Reading a Nanobody Interface, One Mutation at a Time

Target, an HTH iclR-type domain-containing protein from Hyphomicrobiales: MLLDLRRLVVARNRPSEETFIQFAVRLGEYEGRPVNAAEIAEMANMPRTSVIRHLNVLEARGRIRADKIGRRVVRRPPQEDFPENKEFYLELERIVRRACSALSRMDTLAARHKE
Starting nanobody: QVQLQESGGGLVAAGGSLRLSCAASGNTFNILLMGWYRQAPGKERELVASILPRGATLYADSVKGRFTISRDNAKNTVYLAMASLKPEDTAVYYCAAIEDVDNLFGAFRPEDYDYWGQGTQVTVSS

Predicted complex (target, then binder):
């Protein structure tokens, strides 16, 4: 049962839906194309209604802000959380991607071992 | 359970240098971000510098060019080299760590850090 211990360690680092939403918001900002709720839903592969609920929570807690660019209501990082250090946020992106990939591979391995 | 222990604080003349160390012990396998905060009397705790496992860094504007954060992953230790110290750098300096990936985007927010050291006093005299 080595898989049980490894699953506990990896699961502790599994990103929440709100973490994926915050990631999508920051990626849009660093690419110079801030995103709206529909675009976040596509990027995070989440229902739009779930995205809107999470966005309301994140805004209320000051984790993101809404901004109006023309007719679009986009989401951006808080000003105090948005440094011009691109390399720092690229390493954060790598960490999130690796956490998702490791979790997916361990789930696949666990399923095979039960066969 | 992670424990963080700072060392290297003290009294130093303006223009001088100090090097702080923070050793992490316990179950350190999942530590992602480590950093330094400081708190001067009557002020809120503020970010000084943070570092990620591959060495990407983030600095407060007030210390850019004067302070350098570094990390020795083999020793689970992070360092803060402080140069050109000014009296306004006087504060208790705290080491902090994040292990929960959900907290990584709150690197500027003390409430998002999972572990804190006890602090080490740095006093800069004229």
């Amino acid at each position: 049962m080595l898989l049980d211990l490894r699953r506990l360690v990896v699961a502790r680092n599994r990103p929440s839906e709100e973490t994926f939403i915050q990631f999508a918001v920051r990626l849009g900002e660093y690419e110079g194309r801030p995103v709206n709720a529909a675009e976040i839903a596509e990027m995070a592969n989440m229902p739009r209604t779930s995205v809107i609920r999470h966005l309301n929570v994140l805004e209320a807690r000051g984790r993101i802000r809404a901004d109006k660019i023309g007719r679009r209501v986009v989401r951006r990082p808080p000003q105090e959380d948005f440094p011009e250090n691109k390399e720092f946020y690229l390493e954060l992106e790598r960490i999130v991607r690796r956490a998702c990939s490791a979790l997916s591979r361990m789930d696949t391995l666990a399923a095979r071992h039960k066969e | 359970q992670v424990q963080l222990q700072e060392s290297g604080g003290g009294l130093v003349a303006a223009g001088g240098s100090l090097r702080l160390s923070c050793a992490a012990s316990g179950n350190t396998f999942n530590i992602l971000l480590m950093g330094w905060y400081r708190q001067a009397p009557g002020k809120e705790r503020e970010l000084v510098a943070s570092i990620l496992p591959r060495g990407a860094t983030l600095y407060a504007d007030s210390v850019k060019g004067r302070f350098t954060i570094s990390r020795d992953n083999a020793k689970n230790t992070v360092y803060l080299a402080m140069a050109s110290l000014k009296p306004e750098d006087t504060a208790v300096y705290y080491c902090a760590a994040i292990e929960d990936v959900d907290n990584l985007f709150g690197a500027f927010r003390p409430e998002d850090y999972d572990y804190w050291g006890q602090g080490t006093q740095v006093t800069v005299s004229s």

Domains of this family are best known for binding DNA. Every structure and every binding outcome described here is computed; none has been measured in a laboratory. Residue numbers simply count along each chain as shown.

The site on the target is mixed. Phe23, Phe88, Leu92 and Ile95 offer nonpolar surface on helices, while charged residues lie around them: Arg26, Asp81, Glu91 and Arg94 on helices, and Arg63 in a loop. Pro15, Ser16, Pro83 and Asn85 add further loop surface.

The starting nanobody meets this site with all three of its CDRs. In CDR2, Leu52 lies against Phe88, Glu91 and Leu92, and the backbones of Arg54 and Ala56 hydrogen-bond to Glu91. In CDR3, Phe105 sits among Gln22, Phe23, Arg26 and Leu92, Asp102 hydrogen-bonds to Ser16 and Thr19, and Asp112 forms a salt bridge with Arg63. Arg109 lies against Arg63 too, although both carry positive charge.

Each variant below is compared with the running best, which at first is the starting nanobody. Try to answer each question before reading on.

1. Q: In CDR1, what does N30D do to the starting nanobody?
A: Predicted affinity stays about level, so the starting nanobody remains the running best. Asn30 makes only a glancing contact with target Arg12, and Asp30 makes no lasting one. The new negative charge finds no partner, which probably explains why so little changes.

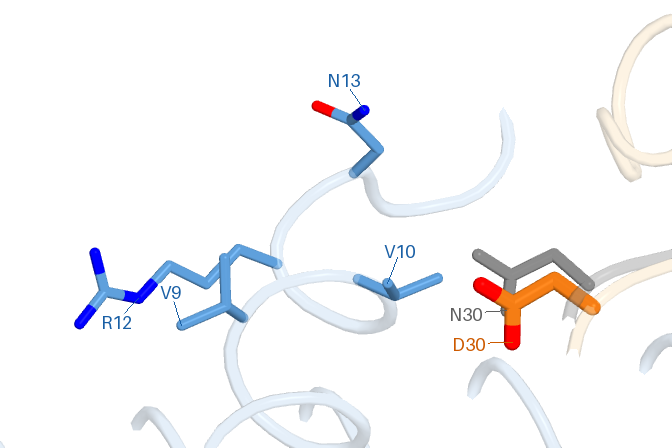
N30D in close-up, with the old side chain in gray, the new one in orange and target residues Val9, Val10, Arg12 and Asn13 in blue. Only one of the repeated predictions is pictured each time, with dashes for its possible hydrogen bonds; some don't hold up in repeat predictions, and the text doesn't count them.

2. Q: Gly106 is in CDR3 and has no side chain. What follows from G106R?
A: Hardly any difference in predicted affinity, and the mutation is not kept. Gly106 just grazes target Arg63, whereas Arg106 lies against it, placing two positive charges close together. In the same model, binder Glu111 gains a salt bridge with Arg63. The unfavorable pairing and the favorable one may roughly cancel.

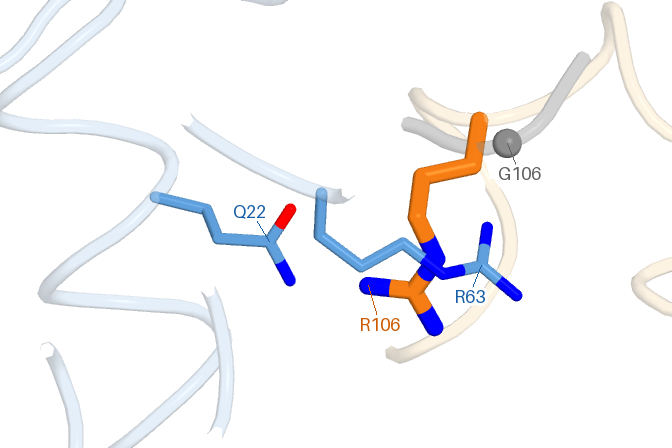
G106R in close-up, with target residues Gln22 and Arg63.

3. Q: What if the same glycine takes a small polar side chain instead, as in G106S?
A: Again predicted affinity is essentially unchanged, and the running best stands. Ser106 forms a hydrogen bond with target Arg63 that Gly106 could not make with a side chain. One more polar contact with this arginine seems to add little, though the contacts do not say why.

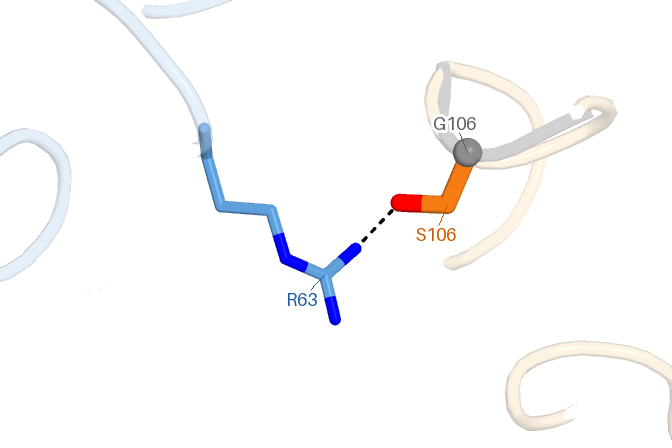
G106S in close-up, with target residue Arg63.

4. Q: Three positions along CDR3, how does R109H compare with the starting nanobody?
A: Predicted affinity rises, and this variant becomes the running best. Arg109 lay against target Arg63 with like charges close together. His109 still touches Arg63, but also reaches Asp81 and hydrogen-bonds to it, while binder Glu111 gains a salt bridge with Arg63. A likely reason is that histidine, which usually carries much less positive charge than arginine, eases the repulsion.

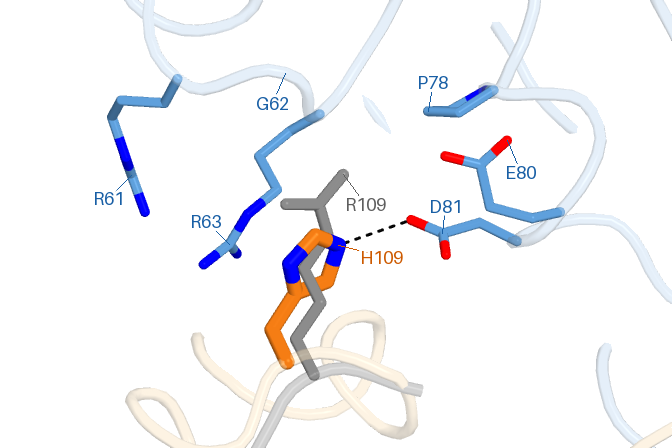
R109H in close-up, with target residues Arg61, Gly62, Arg63, Pro78, Glu80 and Asp81.

5. Q: With His109 now in place, what happens when D102G removes a CDR3 side chain?
A: The mutation is expected to reduce affinity, so it is dropped. Asp102 touches target Pro15 and Ser16 and hydrogen-bonds to Ser16, including its backbone, and to Thr19. Gly102 keeps only a hydrogen bond from its own backbone to Thr19. Losing the polar side chain is the probable cause, and His109 also loses its hydrogen bond to Asp81.

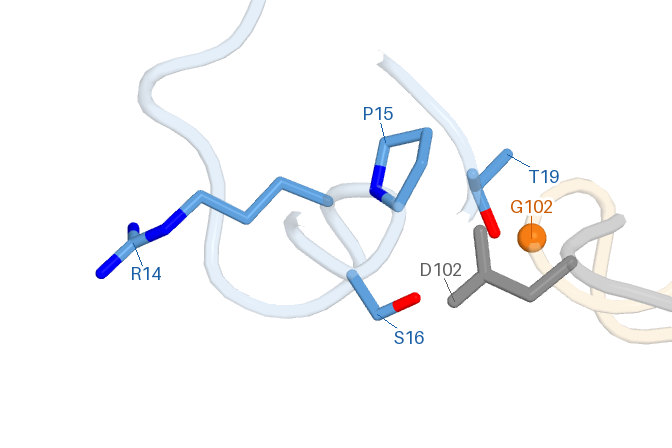
D102G in close-up, with target residues Arg14, Pro15, Ser16 and Thr19.

6. Q: Phe105 is a large aromatic residue of CDR3. How does the smaller F105L fare?
A: Predicted affinity falls, and Phe105 stays. The phenylalanine touches target Gln22, Phe23, Arg26 and Leu92. Leu105 keeps the first three but exchanges Leu92 for Tyr89. Leucine is still nonpolar, so the loss may come from its smaller size and missing aromatic ring.

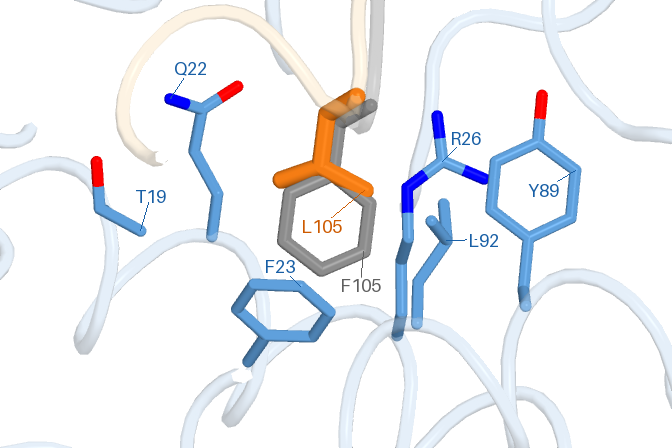
F105L in close-up, with target residues Thr19, Gln22, Phe23, Arg26, Tyr89 and Leu92.

7. Q: Back at position 102, what does D102V, a nonpolar replacement for aspartate, bring about?
A: A sharp drop in predicted affinity, so the running best is unchanged. The whole nanobody settles differently on the target. Val102 leaves Ser16 and Thr19 and lies against Leu8 and Arg12 instead. Binder Val101 gains contacts with Ile95 and Ala99, but Thr57 loses its backbone hydrogen bond to Asn85 and His109 its hydrogen bond to Asp81. Valine cannot replace aspartate's side-chain hydrogen bonds, which probably matters here.

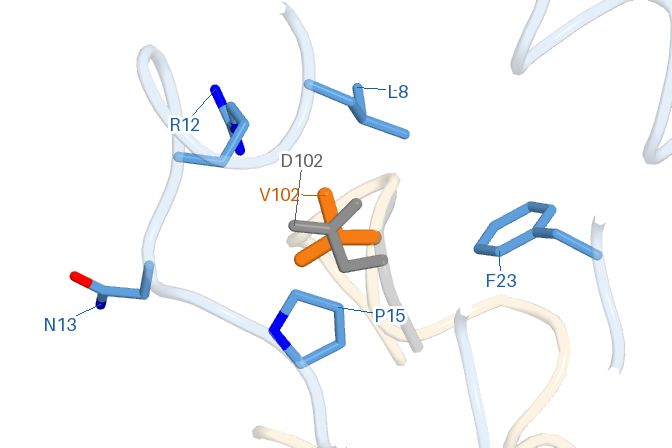
D102V in close-up, with the old binder laid onto the new pose and target residues Leu8, Arg12, Asn13, Pro15 and Phe23.

8. Q: What does H109G do by taking away the side chain at position 109?
A: It lowers predicted affinity, and His109 is retained. The histidine touches target Arg63 and Asp81 and hydrogen-bonds to Asp81; Gly109 has no lasting contact with the target. Elsewhere, Leu58 trades Pro83 for Asn85 and Phe105 gains Val96. The simplest inference is that the missing side chain costs more than these shifts return.

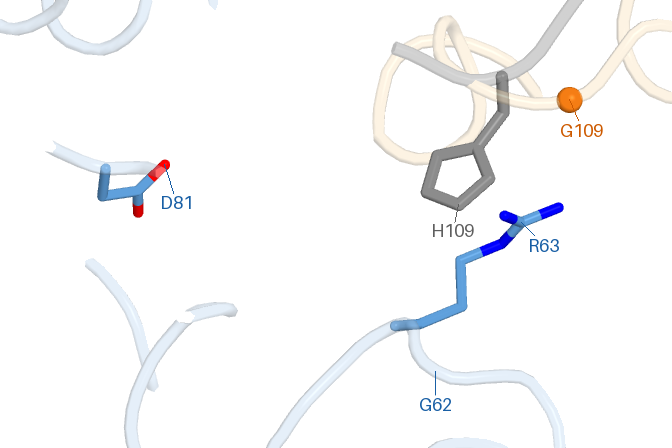
H109G in close-up, with target residues Gly62, Arg63 and Asp81.

9. Q: Asp112 sits near the end of CDR3. How does D112W, which swaps an acid for a bulky aromatic, turn out?
A: Predicted affinity declines, and the mutation is not carried forward. Asp112 forms a salt bridge with target Arg63. Trp112 still lies against that arginine but has no charge to pair with it, and the Glu111 salt bridge and His109's contact with Arg63 disappear as well. Losing negative charge beside Arg63 is a plausible reason.

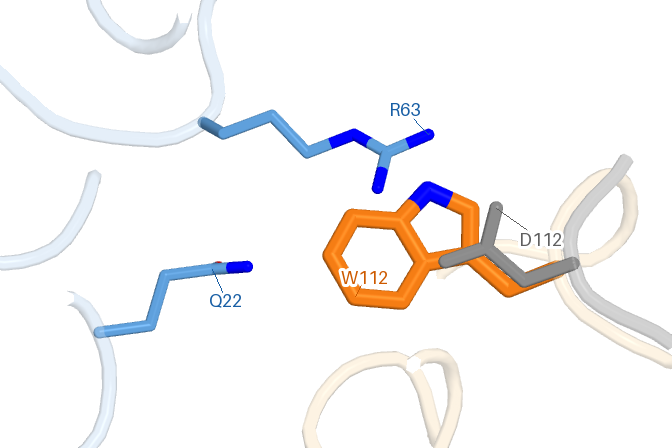
D112W in close-up, with target residues Gln22 and Arg63.

10. Q: Does R54A, which trims a long charged side chain in CDR2, alter the outcome?
A: Not noticeably: predicted affinity holds steady, and Arg54 remains. Arg54 touches target Glu91 and Arg94, the latter a like-charged neighbor. Ala54 gives up Arg94 but keeps both its contact with Glu91 and its backbone hydrogen bond there. Because that bond comes from the backbone, it does not need the arginine side chain, which may be why the change is tolerated.

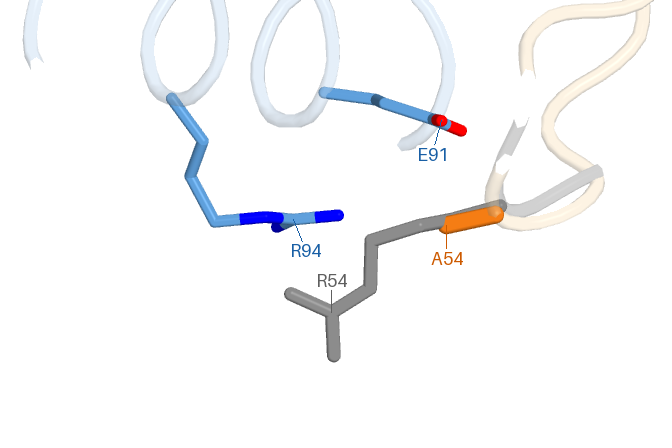
R54A in close-up, with target residues Glu91 and Arg94.

11. Q: Position 102 once more: what does the larger nonpolar side chain of D102L do?
A: It is expected to reduce affinity greatly, and Asp102 stays. The pose shifts again. Leu102 abandons Ser16 and Thr19 for Leu8, Val9, Arg12 and Arg14. Binder Asp100 gains a salt bridge with Arg12, yet Phe105 loses Gln22 and His109 loses its hydrogen bond to Asp81. As with valine, a nonpolar side chain cannot supply aspartate's hydrogen bonds, which probably matters.

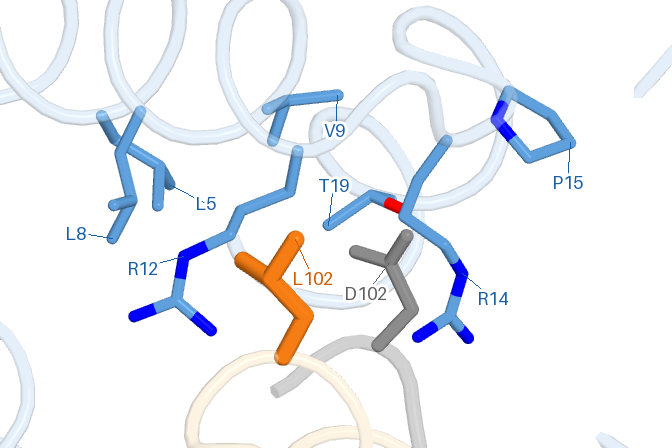
D102L in close-up, with target residues Leu5, Leu8, Val9, Arg12, Arg14, Pro15 and Thr19.

12. Q: In CDR1, what is the effect of L32S, a change from nonpolar to small and polar?
A: Predicted affinity barely moves, so the running best is kept as it is. Leu32 rests against target Ile95, and Ser32 only brushes it. Serine is a poorer partner for a nonpolar isoleucine, but this single contact seems to contribute little.

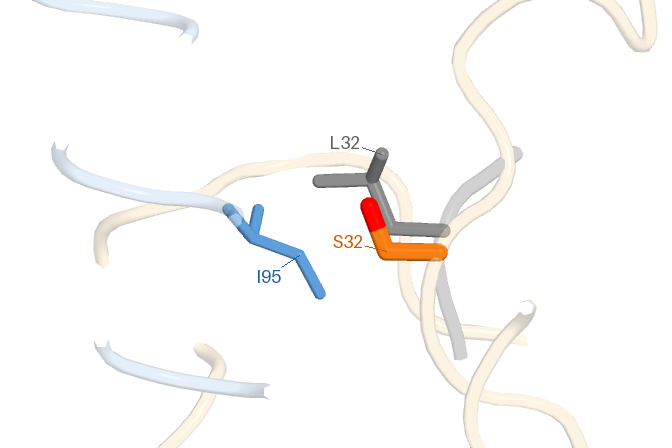
L32S in close-up, with target residue Ile95.

13. Q: What comes of S50K, which puts a long, charged side chain into CDR2?
A: A fall in predicted affinity, and Ser50 is retained. Ser50 makes slight contact with target Phe88, and Lys50 touches it more fully. Around it, Phe105 gains Thr19 and Val96, but Leu58 loses Pro83, Leu104 loses Ile95 and His109 loses its hydrogen bond to Asp81. A positive charge gains little from nonpolar surroundings, which may contribute.

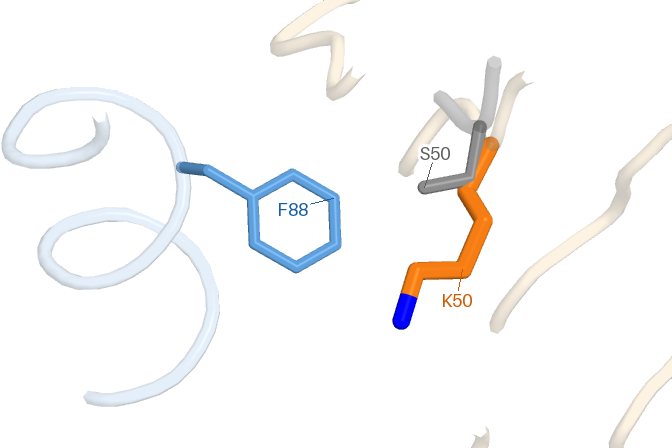
S50K in close-up, with target residue Phe88.

14. Q: Leucine is smaller than Phe105; how does the larger aromatic of F105W compare?
A: It too lowers predicted affinity, leaving Phe105 in place. Trp105 keeps every target contact of the phenylalanine, namely Gln22, Phe23, Arg26 and Leu92, and adds Tyr89. The only listed loss is Leu58's contact with Pro83. These contacts do not really explain the result, though tryptophan's extra bulk may suit the site less well.

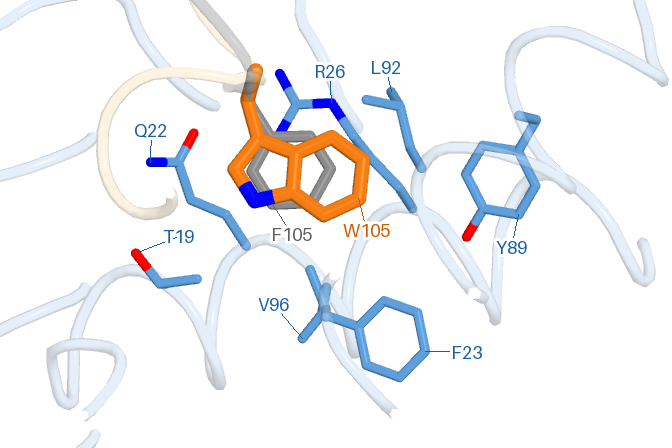
F105W in close-up, with target residues Thr19, Gln22, Phe23, Arg26, Tyr89, Leu92 and Val96.

15. Q: Ala107 lies between Phe105 and His109 in CDR3. What does A107Y do?
A: It is expected to enhance affinity, and the variant carrying both R109H and A107Y becomes the running best. Ala107 has no lasting contact with the target, while Tyr107 lies against Pro83, Phe88 and Leu92. Phe105 also gains Val96. A large aromatic side chain probably suits this largely nonpolar surface.

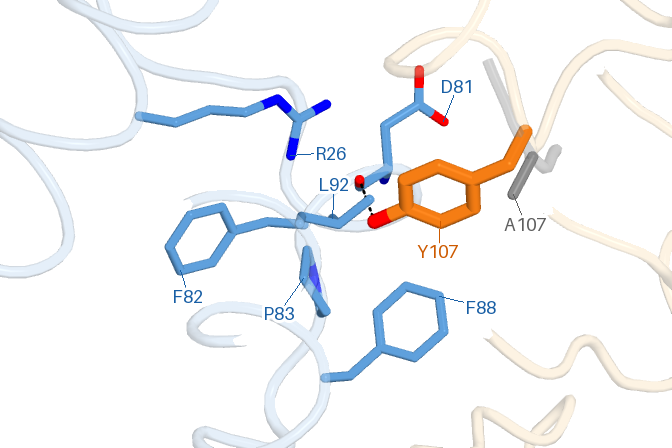
A107Y in close-up, with target residues Arg26, Asp81, Phe82, Pro83, Phe88 and Leu92.

16. Q: With Tyr107 present, how does a further aromatic in CDR2, L52Y, perform?
A: Predicted affinity drops, and Leu52 stays. Tyr52 keeps the leucine's contacts with target Phe88, Glu91 and Leu92 and adds Ile95. Its neighbors do less well: Ala56 loses Phe88, and Thr57 loses its backbone hydrogen bond to Asn85. Phe105 trades Val96 for Leu92. The larger side chain may disturb the rest of CDR2, though this is uncertain.

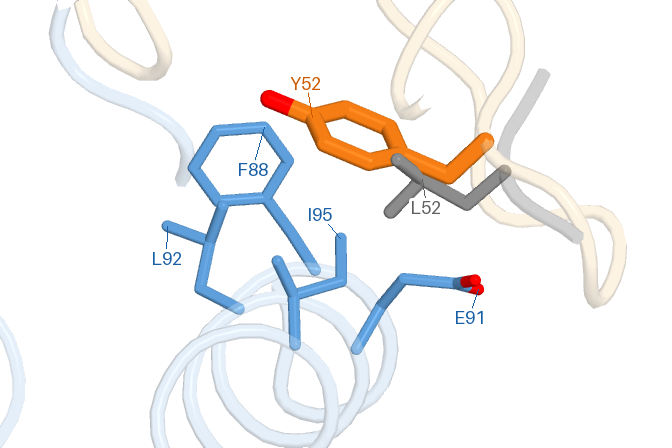
L52Y in close-up, with target residues Phe88, Glu91, Leu92 and Ile95.

17. Q: What is the result of P53R, which places a charged side chain next to Leu52?
A: Predicted affinity decreases, and Pro53 is kept. The proline has slight contact with target Glu91 and Ile95; Arg53 has none that lasts. Leu32 loses Ile95, Tyr107 loses Leu92 while gaining a hydrogen bond to Tyr89, and His109 loses its hydrogen bond to Asp81. The arginine's charge finds no partner on the target, which may be part of the reason.

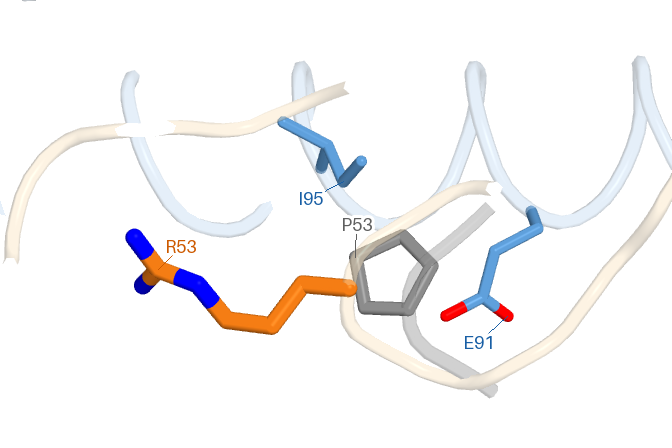
P53R in close-up, with target residues Glu91 and Ile95.

The best design overall is therefore the starting nanobody with R109H + A107Y. Its predicted affinity is far above that of the start, and confidence in its modelled interface is moderate.

Final nanobody: QVQLQESGGGLVAAGGSLRLSCAASGNTFNILLMGWYRQAPGKERELVASILPRGATLYADSVKGRFTISRDNAKNTVYLAMASLKPEDTAVYYCAAIEDVDNLFGYFHPEDYDYWGQGTQVTVSS

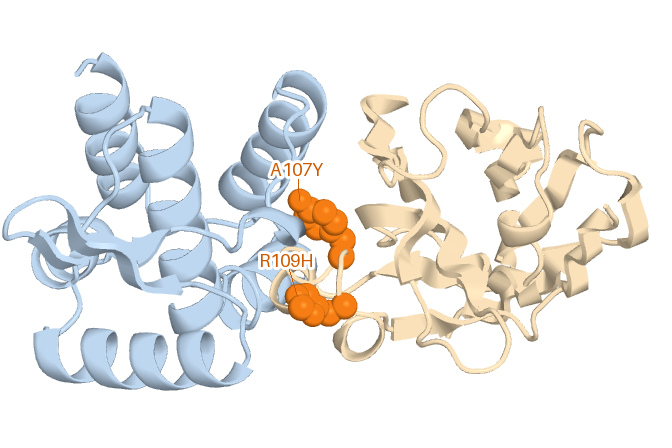
The whole final complex, with the target in pale blue, the binder in pale orange and the side chains that differ from the start, Tyr107 and His109, as orange spheres.

What this target wants from a binder

The predictions favor a CDR3 that does several jobs at once. Position 102 wants aspartate, whose side chain hydrogen-bonds to target Ser16 and Thr19; glycine is predicted to be worse, and nonpolar valine and leucine much worse. Position 105 favors phenylalanine over both leucine and tryptophan. Position 107 favors tyrosine over alanine, against Pro83, Phe88 and Leu92, although this was tried only with His109 present.

Around target Arg63 and Asp81, histidine at 109 is favored over arginine and glycine. Aspartate at 112 is favored over tryptophan, in keeping with a need for negative charge near Arg63. Glu111 pairs with the same arginine, but was never changed itself.

In CDR2, the predictions favor keeping Leu52, Ser50 and Pro53 over the larger or charged replacements tried. Positions 30, 32, 54 and 106 appear tolerant of the mutations tested there, so they look like poor places to seek large gains.

The main things to avoid are nonpolar side chains at 102, loss of the acid at 112, and added bulk or charge in CDR2 judged only by the contacts it gains. Several variants gain contacts and still lose predicted affinity.